Side-chain swaps in a nanobody against a HicB-like antitoxin

The target is a HicB-like antitoxin domain-containing protein from Alphaproteobacteria.

Target sequence: MRQYVGLIHKEAGSHFGVSFPDFPGVVTAGTTVDEARDLAEEALAFHVEGMIEDGKAVPLPTPLEQIELDPEHRGWPAFLVPLKIN

Starting nanobody, numbered sequentially: QVQLVETGGGLVQAGGSLRLSCVASGGSFRLHLVGWFRQAPGKERDFVAGIFVELNIGYYQDSVKGRFTISRDNAKNTVYLQMNSLKPEDTAVYYCKALIIPLANEPVKYSVWGRGTLVTVSS

A model of the two together, with the target as the first chain:
Amino acid sequence: MRQYVGLIHKEAGSHFGVSFPDFPGVVTAGTTVDEARDLAEEALAFHVEGMIEDGKAVPLPTPLEQIELDPEHRGWPAFLVPLKIN
Amino acid sequence: QVQLVETGGGLVQAGGSLRLSCVASGGSFRLHLVGWFRQAPGKERDFVAGIFVELNIGYYQDSVKGRFTISRDNAKNTVYLQMNSLKPEDTAVYYCKALIIPLANEPVKYSVWGRGTLVTVSS
């Protein structure tokens, strides 16, 4: 099962966002960090399912170490998001 | 099976506004996650905004944040995309996609696409 890095961002209004370096433009949200993590899994599957239906190549996961080398992505709390596609 | 119909597309000048609707119908169900996607001419279909419907938590691609607002009306099984400060680069066919939870004893989630509505933003 592939796992992709999610980066947690604090948003205005006491919300948390999750961005995916491997999927630019895919940003999810939650009202707590734990909720944002849980919803990120569903949002990732939803997005990737759409990519597969459109015949797009799904990128391989970029390792966390490589993501941390990019100044744009460094410094955000990171976690691994499993891709659950039936 | 649930069907999605998008409405509200049209021609608008740059700086204008449109509101798109995604109406879901066909049986007993809950809308779990609804997303708006768009496909500009000659390009791949890209994510715009999504909403976890029951939680009323919306999220957005960076390029539309602050200009677009996603919302819902659960009584009508409808999700809206309010598009303000439109730019020519927003020109696309807009599609909704929904993750559906059927109201059944052992519901299996599934997703479905709408057929799209054209938005044209002239300069």
């Amino acid at each position: 099962m592939r796992q992709y890095v999610g980066l947690i961002h604090k948003e205005a209004g006491s919300h948390f966002g999750v961005s995916f370096p491997d999927f630019p433009g895919v940003v999810t949200a939650g009202t707590t960090v734990d909720e944002a993590r849980d919803l990120a899994e569903e949002a990732l599957a939803f997005h990737v399912e759409g990519m597969i239906e459109d015949g797009k190549a799904v990128p391989l996961p970029t390792p966390l170490e490589q993501i941390e080398l990019d100044p744009e992505h460094r410094g955000w709390p990171a976690f691994l998001v499993p891709l659950k596609i039936n | 099976q649930v069907q999605l119909v998008e409405t509200g597309g049209g021609l608008v000048q740059a700086g204008g506004s449109l509101r798109l609707s995604c109406v879901a119908s066909g049986g007993s169900f809950r809308l779990h996650l609804v997303g708006w996607f768009r496909q500009a001419p000659g390009k791949e279909r890209d994510f715009v905004a999504g909403i976890f419907v029951e939680l009323n938590i919306g999220y957005y691609q960076d390029s539309v944040k602050g200009r677009f607002t996603i919302s819902r009306d659960n009584a009508k099984n409808t999700v809206y995309l309010q598009m303000n400060s439109l730019k020519p680069e927003d020109t696309a066919v807009y599609y909704c996609k929904a993750l559906i939870i059927p109201l059944a004893n052992e519901p299996v989630k599934y997703s479905v696409w709408g057929r799209g509505t054209l938005v044209t933003v002239s300069s």

All structures and binding outcomes here come from computation, not measurement.

The first variant is L33Y, in CDR1, where the binder's leucine rests against the target's F46. It ranks worse than the starting design, our baseline. The tyrosine keeps that contact and adds a hydrogen bond to target H47, but binder H32 and L55 lose their packing against target E42 and L39. The larger ring may nudge its neighbors out of place.

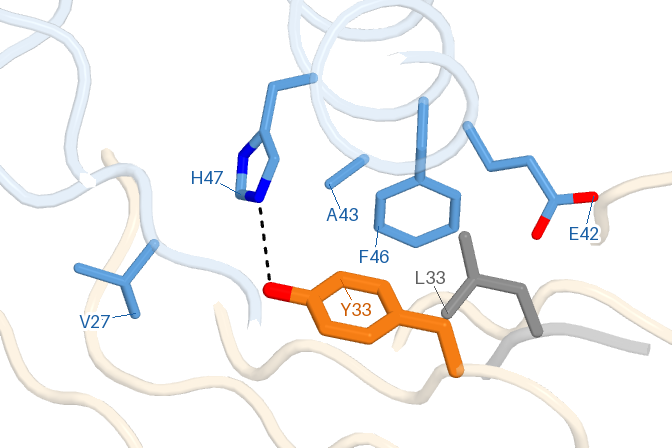
L33Y near target E42, F46 and H47, with the old side chain gray, the new one orange and target residues blue. The close-ups each come from a single predicted structure, whose polar contacts are dashed; only those that persist from model to model count as bonds in the text.

F52V/Y59F changes CDR2, where F52 touches the target's L39 and E42, and Y59 lies across its strand residues V27 and T28 and helix residue A43. The pair is predicted to weaken binding. V52 no longer reaches E42, and F59 loses A43. Both swaps remove atoms and may loosen the fit, though their effects can't be separated.

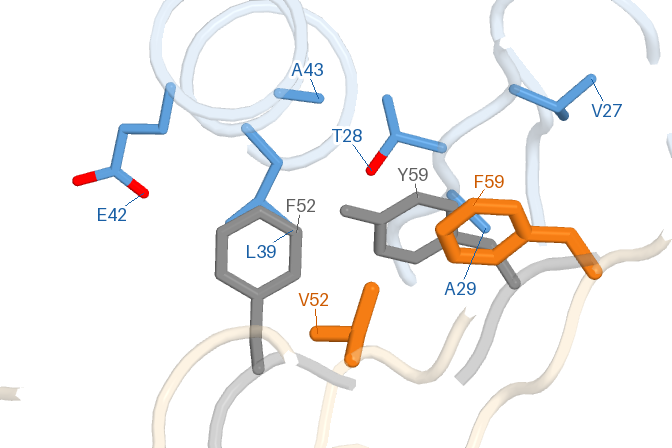
F52V and Y59F with target V27, T28, L39, E42 and A43.

L33F replaces the leucine beside target F46 with phenylalanine. This ranks far worse. The ring leaves F46 for target E42 and A43, and binder H32 and L55 lose the same packing as with tyrosine. An aromatic side chain seems a poor fit for this space.

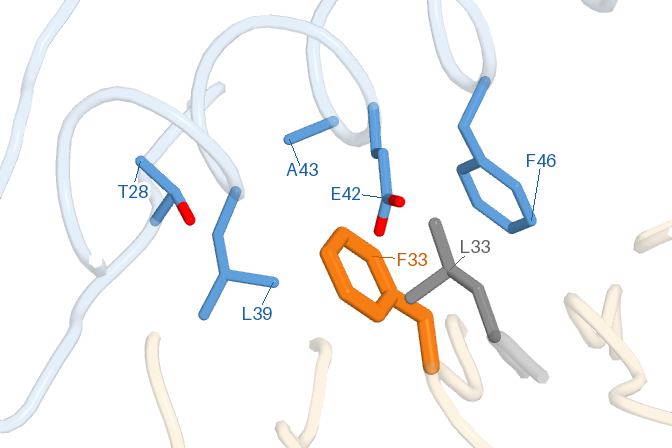
L33F beside target E42, A43 and F46.

Y59I swaps only the tyrosine that spans target V27, T28 and A43. Predicted binding weakens sharply, and the nanobody can no longer be placed reliably. A short, branched side chain probably can't cover the surface that tyrosine does.

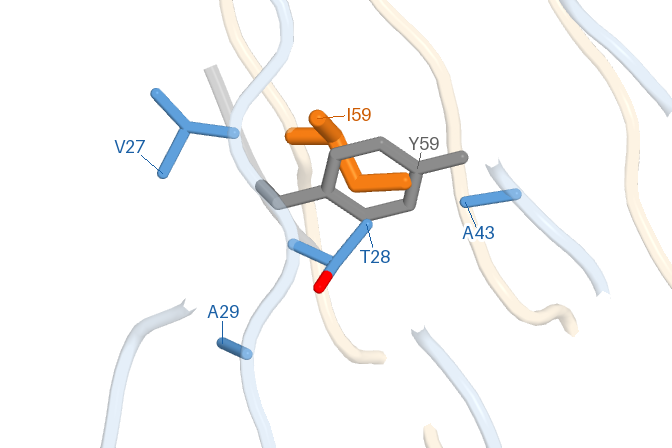
Y59I with target V27, T28, A29 and A43.

G58K/Y59H/K97V changes that tyrosine, a CDR2 glycine that grazes target A29, and a CDR3 lysine. K97 lies against target F46, hydrogen-bonds to its backbone, and forms salt bridges with target E49 and E53. The variant ranks far worse, with no trustworthy binding pose. Valine can't make the lysine's polar bonds, but any of the swaps could be responsible.

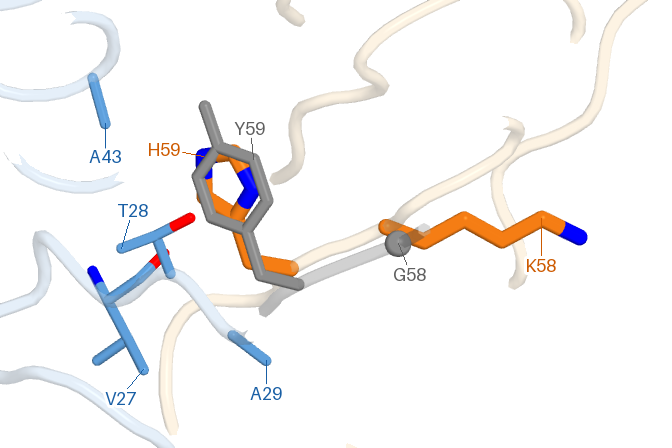
G58K and Y59H near target V27, T28 and A29.

I57V trims a CDR2 isoleucine that touches the target's A29, G30 and L39. The ranking is essentially unchanged, and the baseline stays. Valine keeps only A29, while binder F47 picks up target H47. Either the lost contacts matter little or the new one compensates.

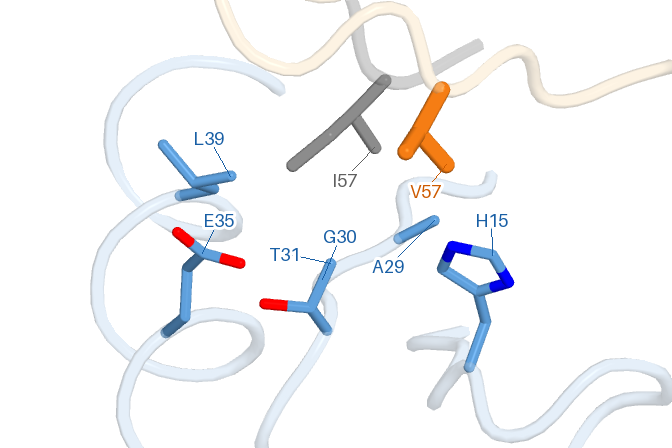
I57V with target A29, G30 and L39.

I57L replaces the same isoleucine with its isomer. It ranks better and becomes the baseline. Leucine touches target A29 and G30 but not L39, so added contacts don't explain the gain. Branching farther from the backbone may simply sit more comfortably against the strand.

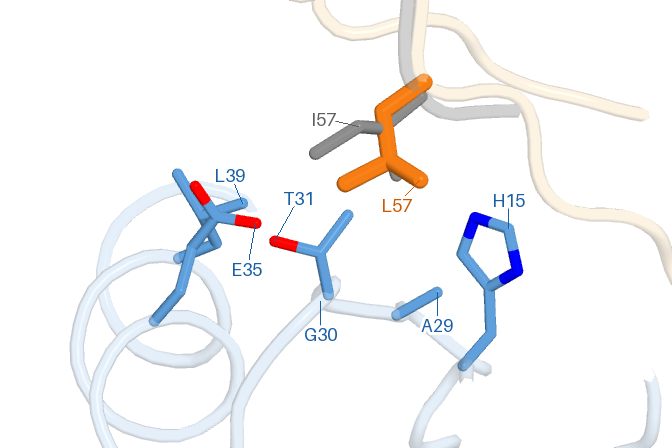
I57L with target A29, G30 and L39.

L33I/Y59W alters the leucine on target F46 and the tyrosine that now touches target V27 and T28. The result is a much worse ranking. I33 adds target E42 and W59 adds A43, while binder L57 loses target G30. The changed shapes may disturb the fit, even as they touch more.

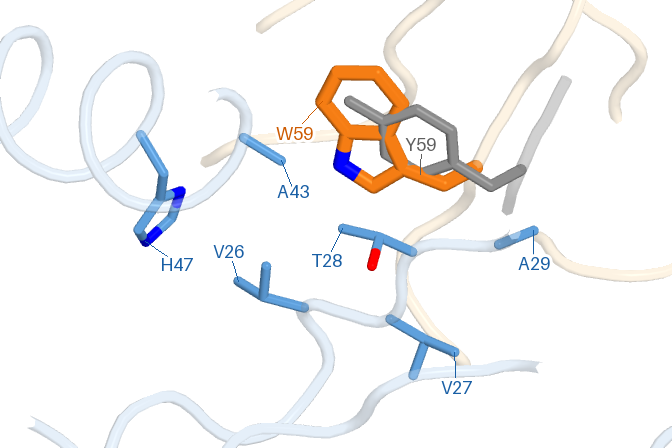
Y59W with target V27, T28 and A43.

K97T/S111R changes the lysine bridging target E49 and E53, along with a CDR3 serine that hydrogen-bonds to E49. Binding is predicted to be much weaker. T97 keeps only its packing with target F46. R111 takes over the bond to that residue's backbone and the E53 salt bridge, but neither new residue bonds to E49. The relocated charge appears to be an incomplete substitute.

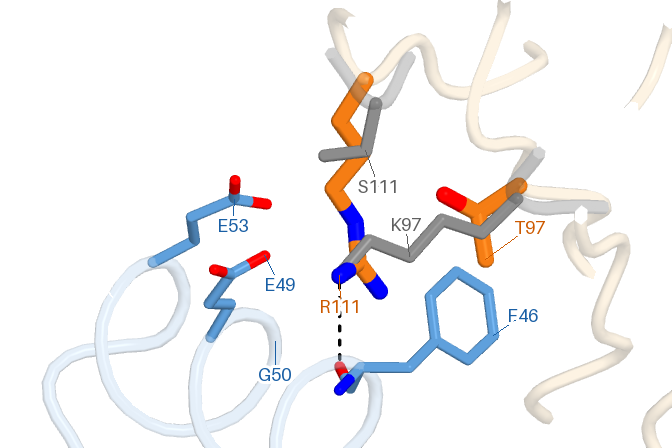
K97T and S111R with target F46, E49 and E53.

S111N changes just the serine bonded to target E49. It ranks far worse. Asparagine makes a hydrogen bond to the same glutamate, so the contacts don't explain the drop; its extra size may be a problem.

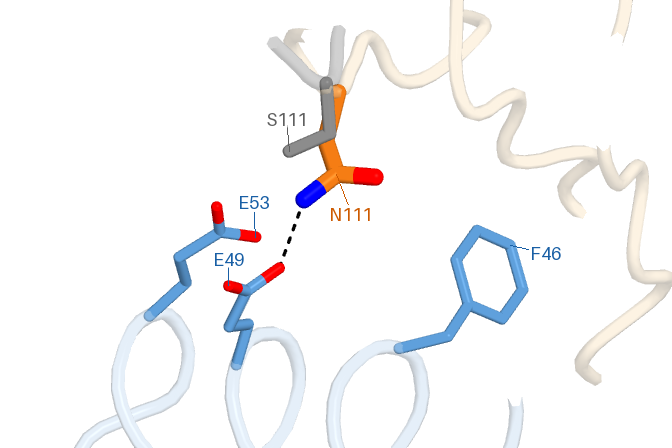
S111N near target F46, E49 and E53.

S111L puts leucine in place of that hydrogen-bonding serine. This too is predicted to weaken binding greatly, and the pose becomes uncertain. Leucine brings bulk and no hydrogen bond donor, a plausible mismatch beside a glutamate.

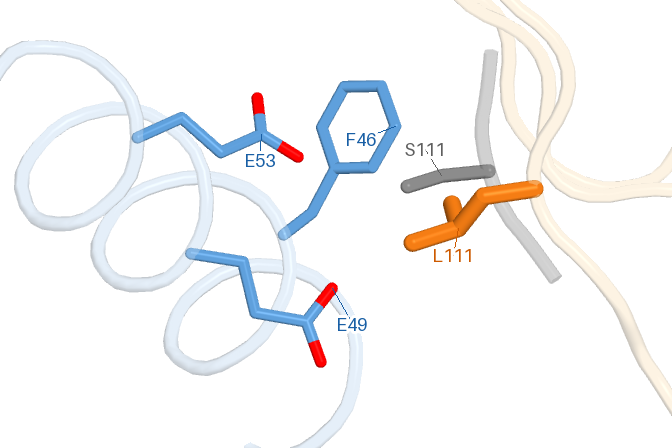
S111L near target F46, E49 and E53.

L57Q/Y59R makes polar swaps at the leucine on target A29 and G30 and the tyrosine on target V27 and T28. The variant ranks worse. R59 gains a salt bridge to target E11 but leaves T28, Q57 leaves G30, and binder L55 loses target L39. The charge pair apparently doesn't repay the lost packing.

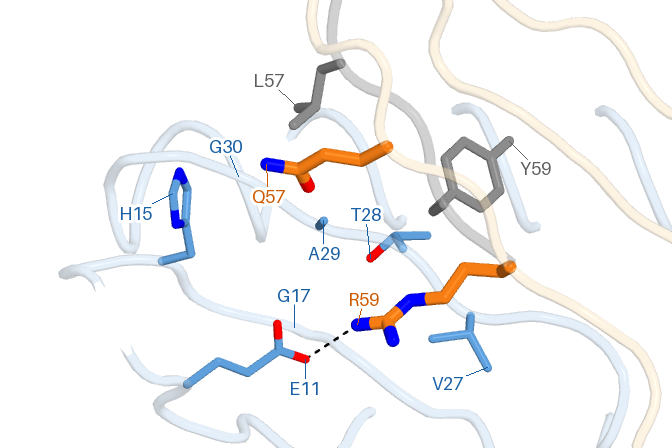
L57Q and Y59R with target E11, V27, T28, A29 and G30.

L33I/F52V/L55Y changes the leucine on target F46 and two CDR2 residues that now meet target L39. It ranks far below the baseline. Those contacts survive, I33 adds target E42 and A43, and Y55 adds T31 and a hydrogen bond to E35. The contacts give no clear reason for the loss, and no swap can be singled out.

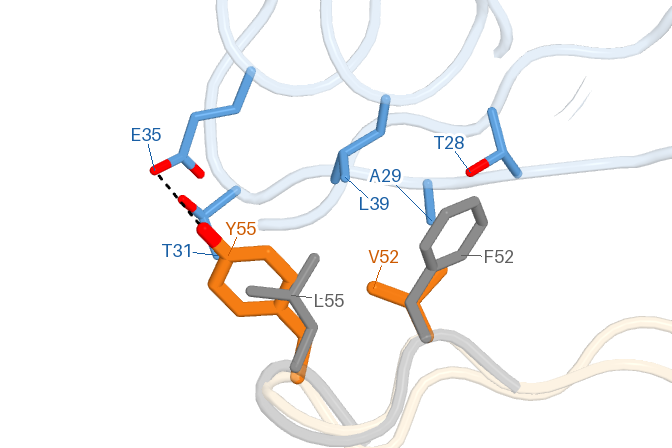
F52V and L55Y near target T31, E35 and L39, with the old binder laid onto the new pose.

H32R/A104N/P107D replaces a CDR1 histidine that touches and hydrogen-bonds to target E42, plus two CDR3 residues with no steady target contact. The combination is predicted to strengthen binding and is carried forward. R32 forms a salt bridge with E42, while N104 and D107 still make no lasting contact. Arginine's more dependable positive charge is a plausible reason, though the other swaps could help by reshaping their loop.

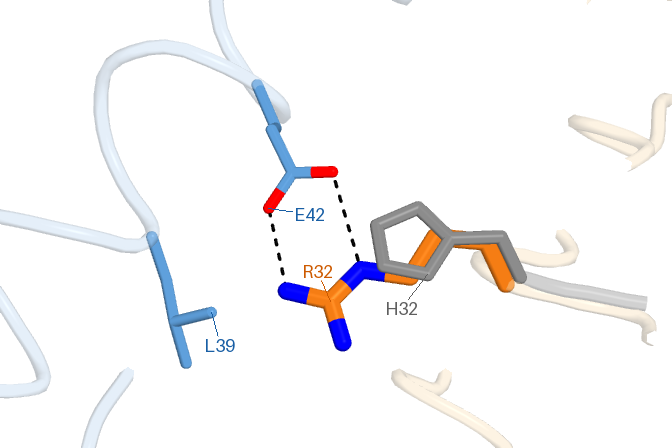
H32R with target L39 and E42.

Y59F/A98P removes the hydroxyl from the tyrosine on target V27 and T28 and replaces a CDR3 alanine that only brushes target F46. The ranking falls steeply, and no dependable pose emerges. Proline could distort the backbone beside binder K97, but Y59F may contribute too.

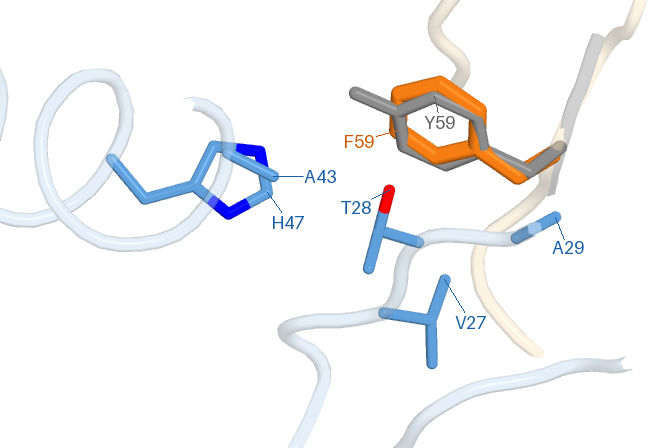
Y59F near target V27, T28 and A43, with the variant laid onto the earlier design's pose.

L33V/S111Y shrinks the leucine on target F46 and enlarges the serine bonded to target E49. Much weaker binding is predicted. Both new residues touch F46, but Y111 lies against E49 without a hydrogen bond, and binder K109 loses its salt bridge to target E42. Those polar losses may outweigh the added packing.

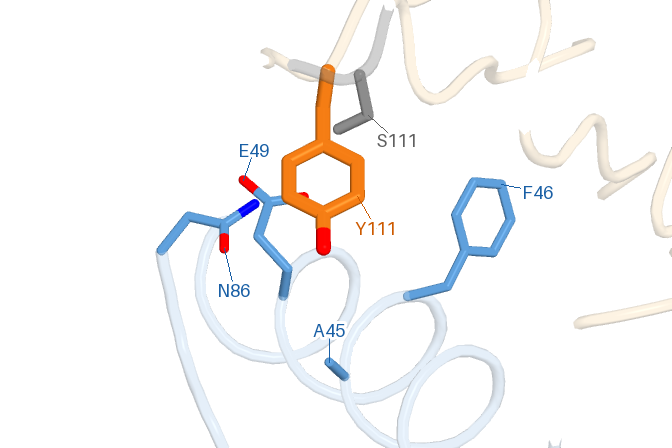
S111Y with target F46 and E49.

A98P/S111G changes the alanine at the edge of target F46 and the serine on target E49. It ranks far worse, leaving the nanobody's placement unclear. Glycine removes the bonding hydroxyl and proline restricts the backbone, and either could be costly.

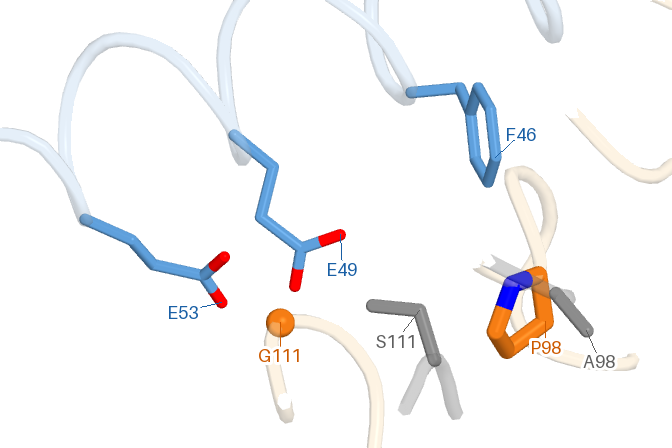
A98P and S111G near target F46, E49 and E53, with the variant laid onto the earlier design's pose.

G35S/K109R swaps a CDR1 glycine in faint contact with target F46 and the CDR3 lysine paired with target E42. This ranks better, giving a new baseline. S35 still only skims F46, and R109 keeps the salt bridge. Binder Y59 gains target A29, while binder F37 loses F46 and binder E44 loses a salt bridge to target K56. Arginine may pair better with the glutamate, or serine may steady the fold; the contacts don't settle it.

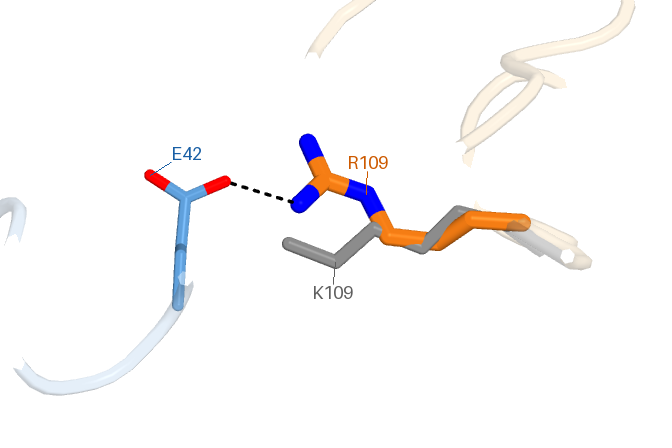
K109R with target E42.

L99F enlarges a CDR3 leucine that sits against target F46. It is predicted to weaken binding substantially. The ring still touches F46, as does binder S35 now, and binder E44 regains its salt bridge to target K56. But binder R109 loses target E42, suggesting that the added bulk disturbs the loop.

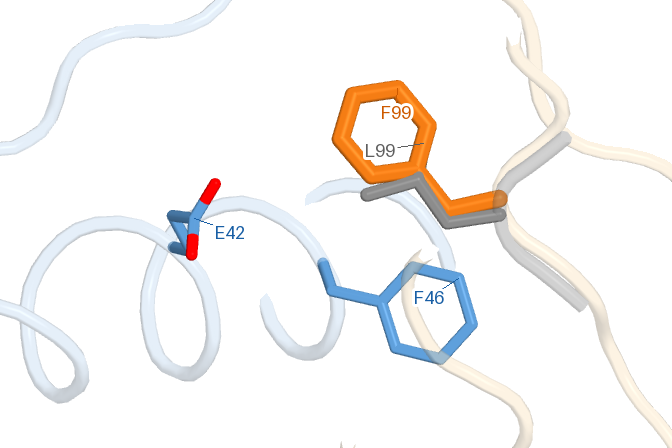
L99F with target E42 and F46.

The best design carries H32R/G35S/I57L/A104N/P107D/K109R. It ranks far better than the start, and its interface is predicted with confidence.

Final nanobody: QVQLVETGGGLVQAGGSLRLSCVASGGSFRLRLVSWFRQAPGKERDFVAGIFVELNLGYYQDSVKGRFTISRDNAKNTVYLQMNSLKPEDTAVYYCKALIIPLNNEDVRYSVWGRGTLVTVSS

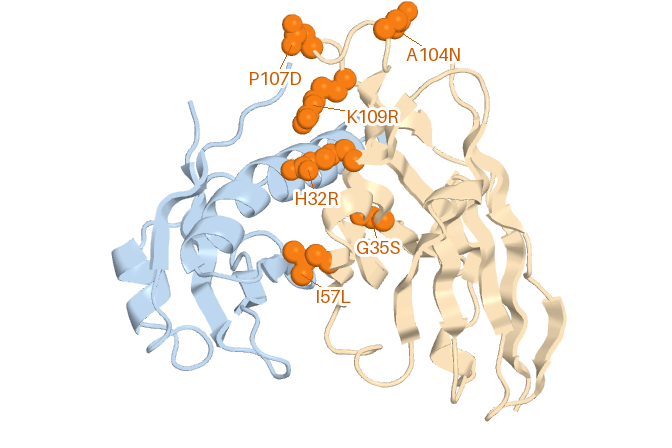
The final complex, with the target pale blue, the binder pale orange and side chains that differ from the start as orange spheres.

Against this target, the predictions favor moderately sized nonpolar side chains around its F46, with positive charges facing the nearby glutamates. Binder L33 and L99 flank F46, and aromatic replacements rank worse at both. Binder R32 and R109 pair with target E42, although each arrived alongside other swaps. Binder K97 bridges target E49 and E53, and serine at 111 offers E49 a small hydrogen bond partner that no replacement tried matches. In the framework, binder W113 and R45 bond to target E53 and D54, though neither was varied.

Along the target's V27 to G30 strand, the predictions favor tyrosine at binder position 59 and leucine at 57, with binder F52 and L55 covering target L39. They argue against extra bulk at 33, 99 or 111 and against trading strand packing for polar contacts. More tentatively, since these were tried only in combination, they discourage replacing binder K97, shrinking binder F52 or putting proline at 98.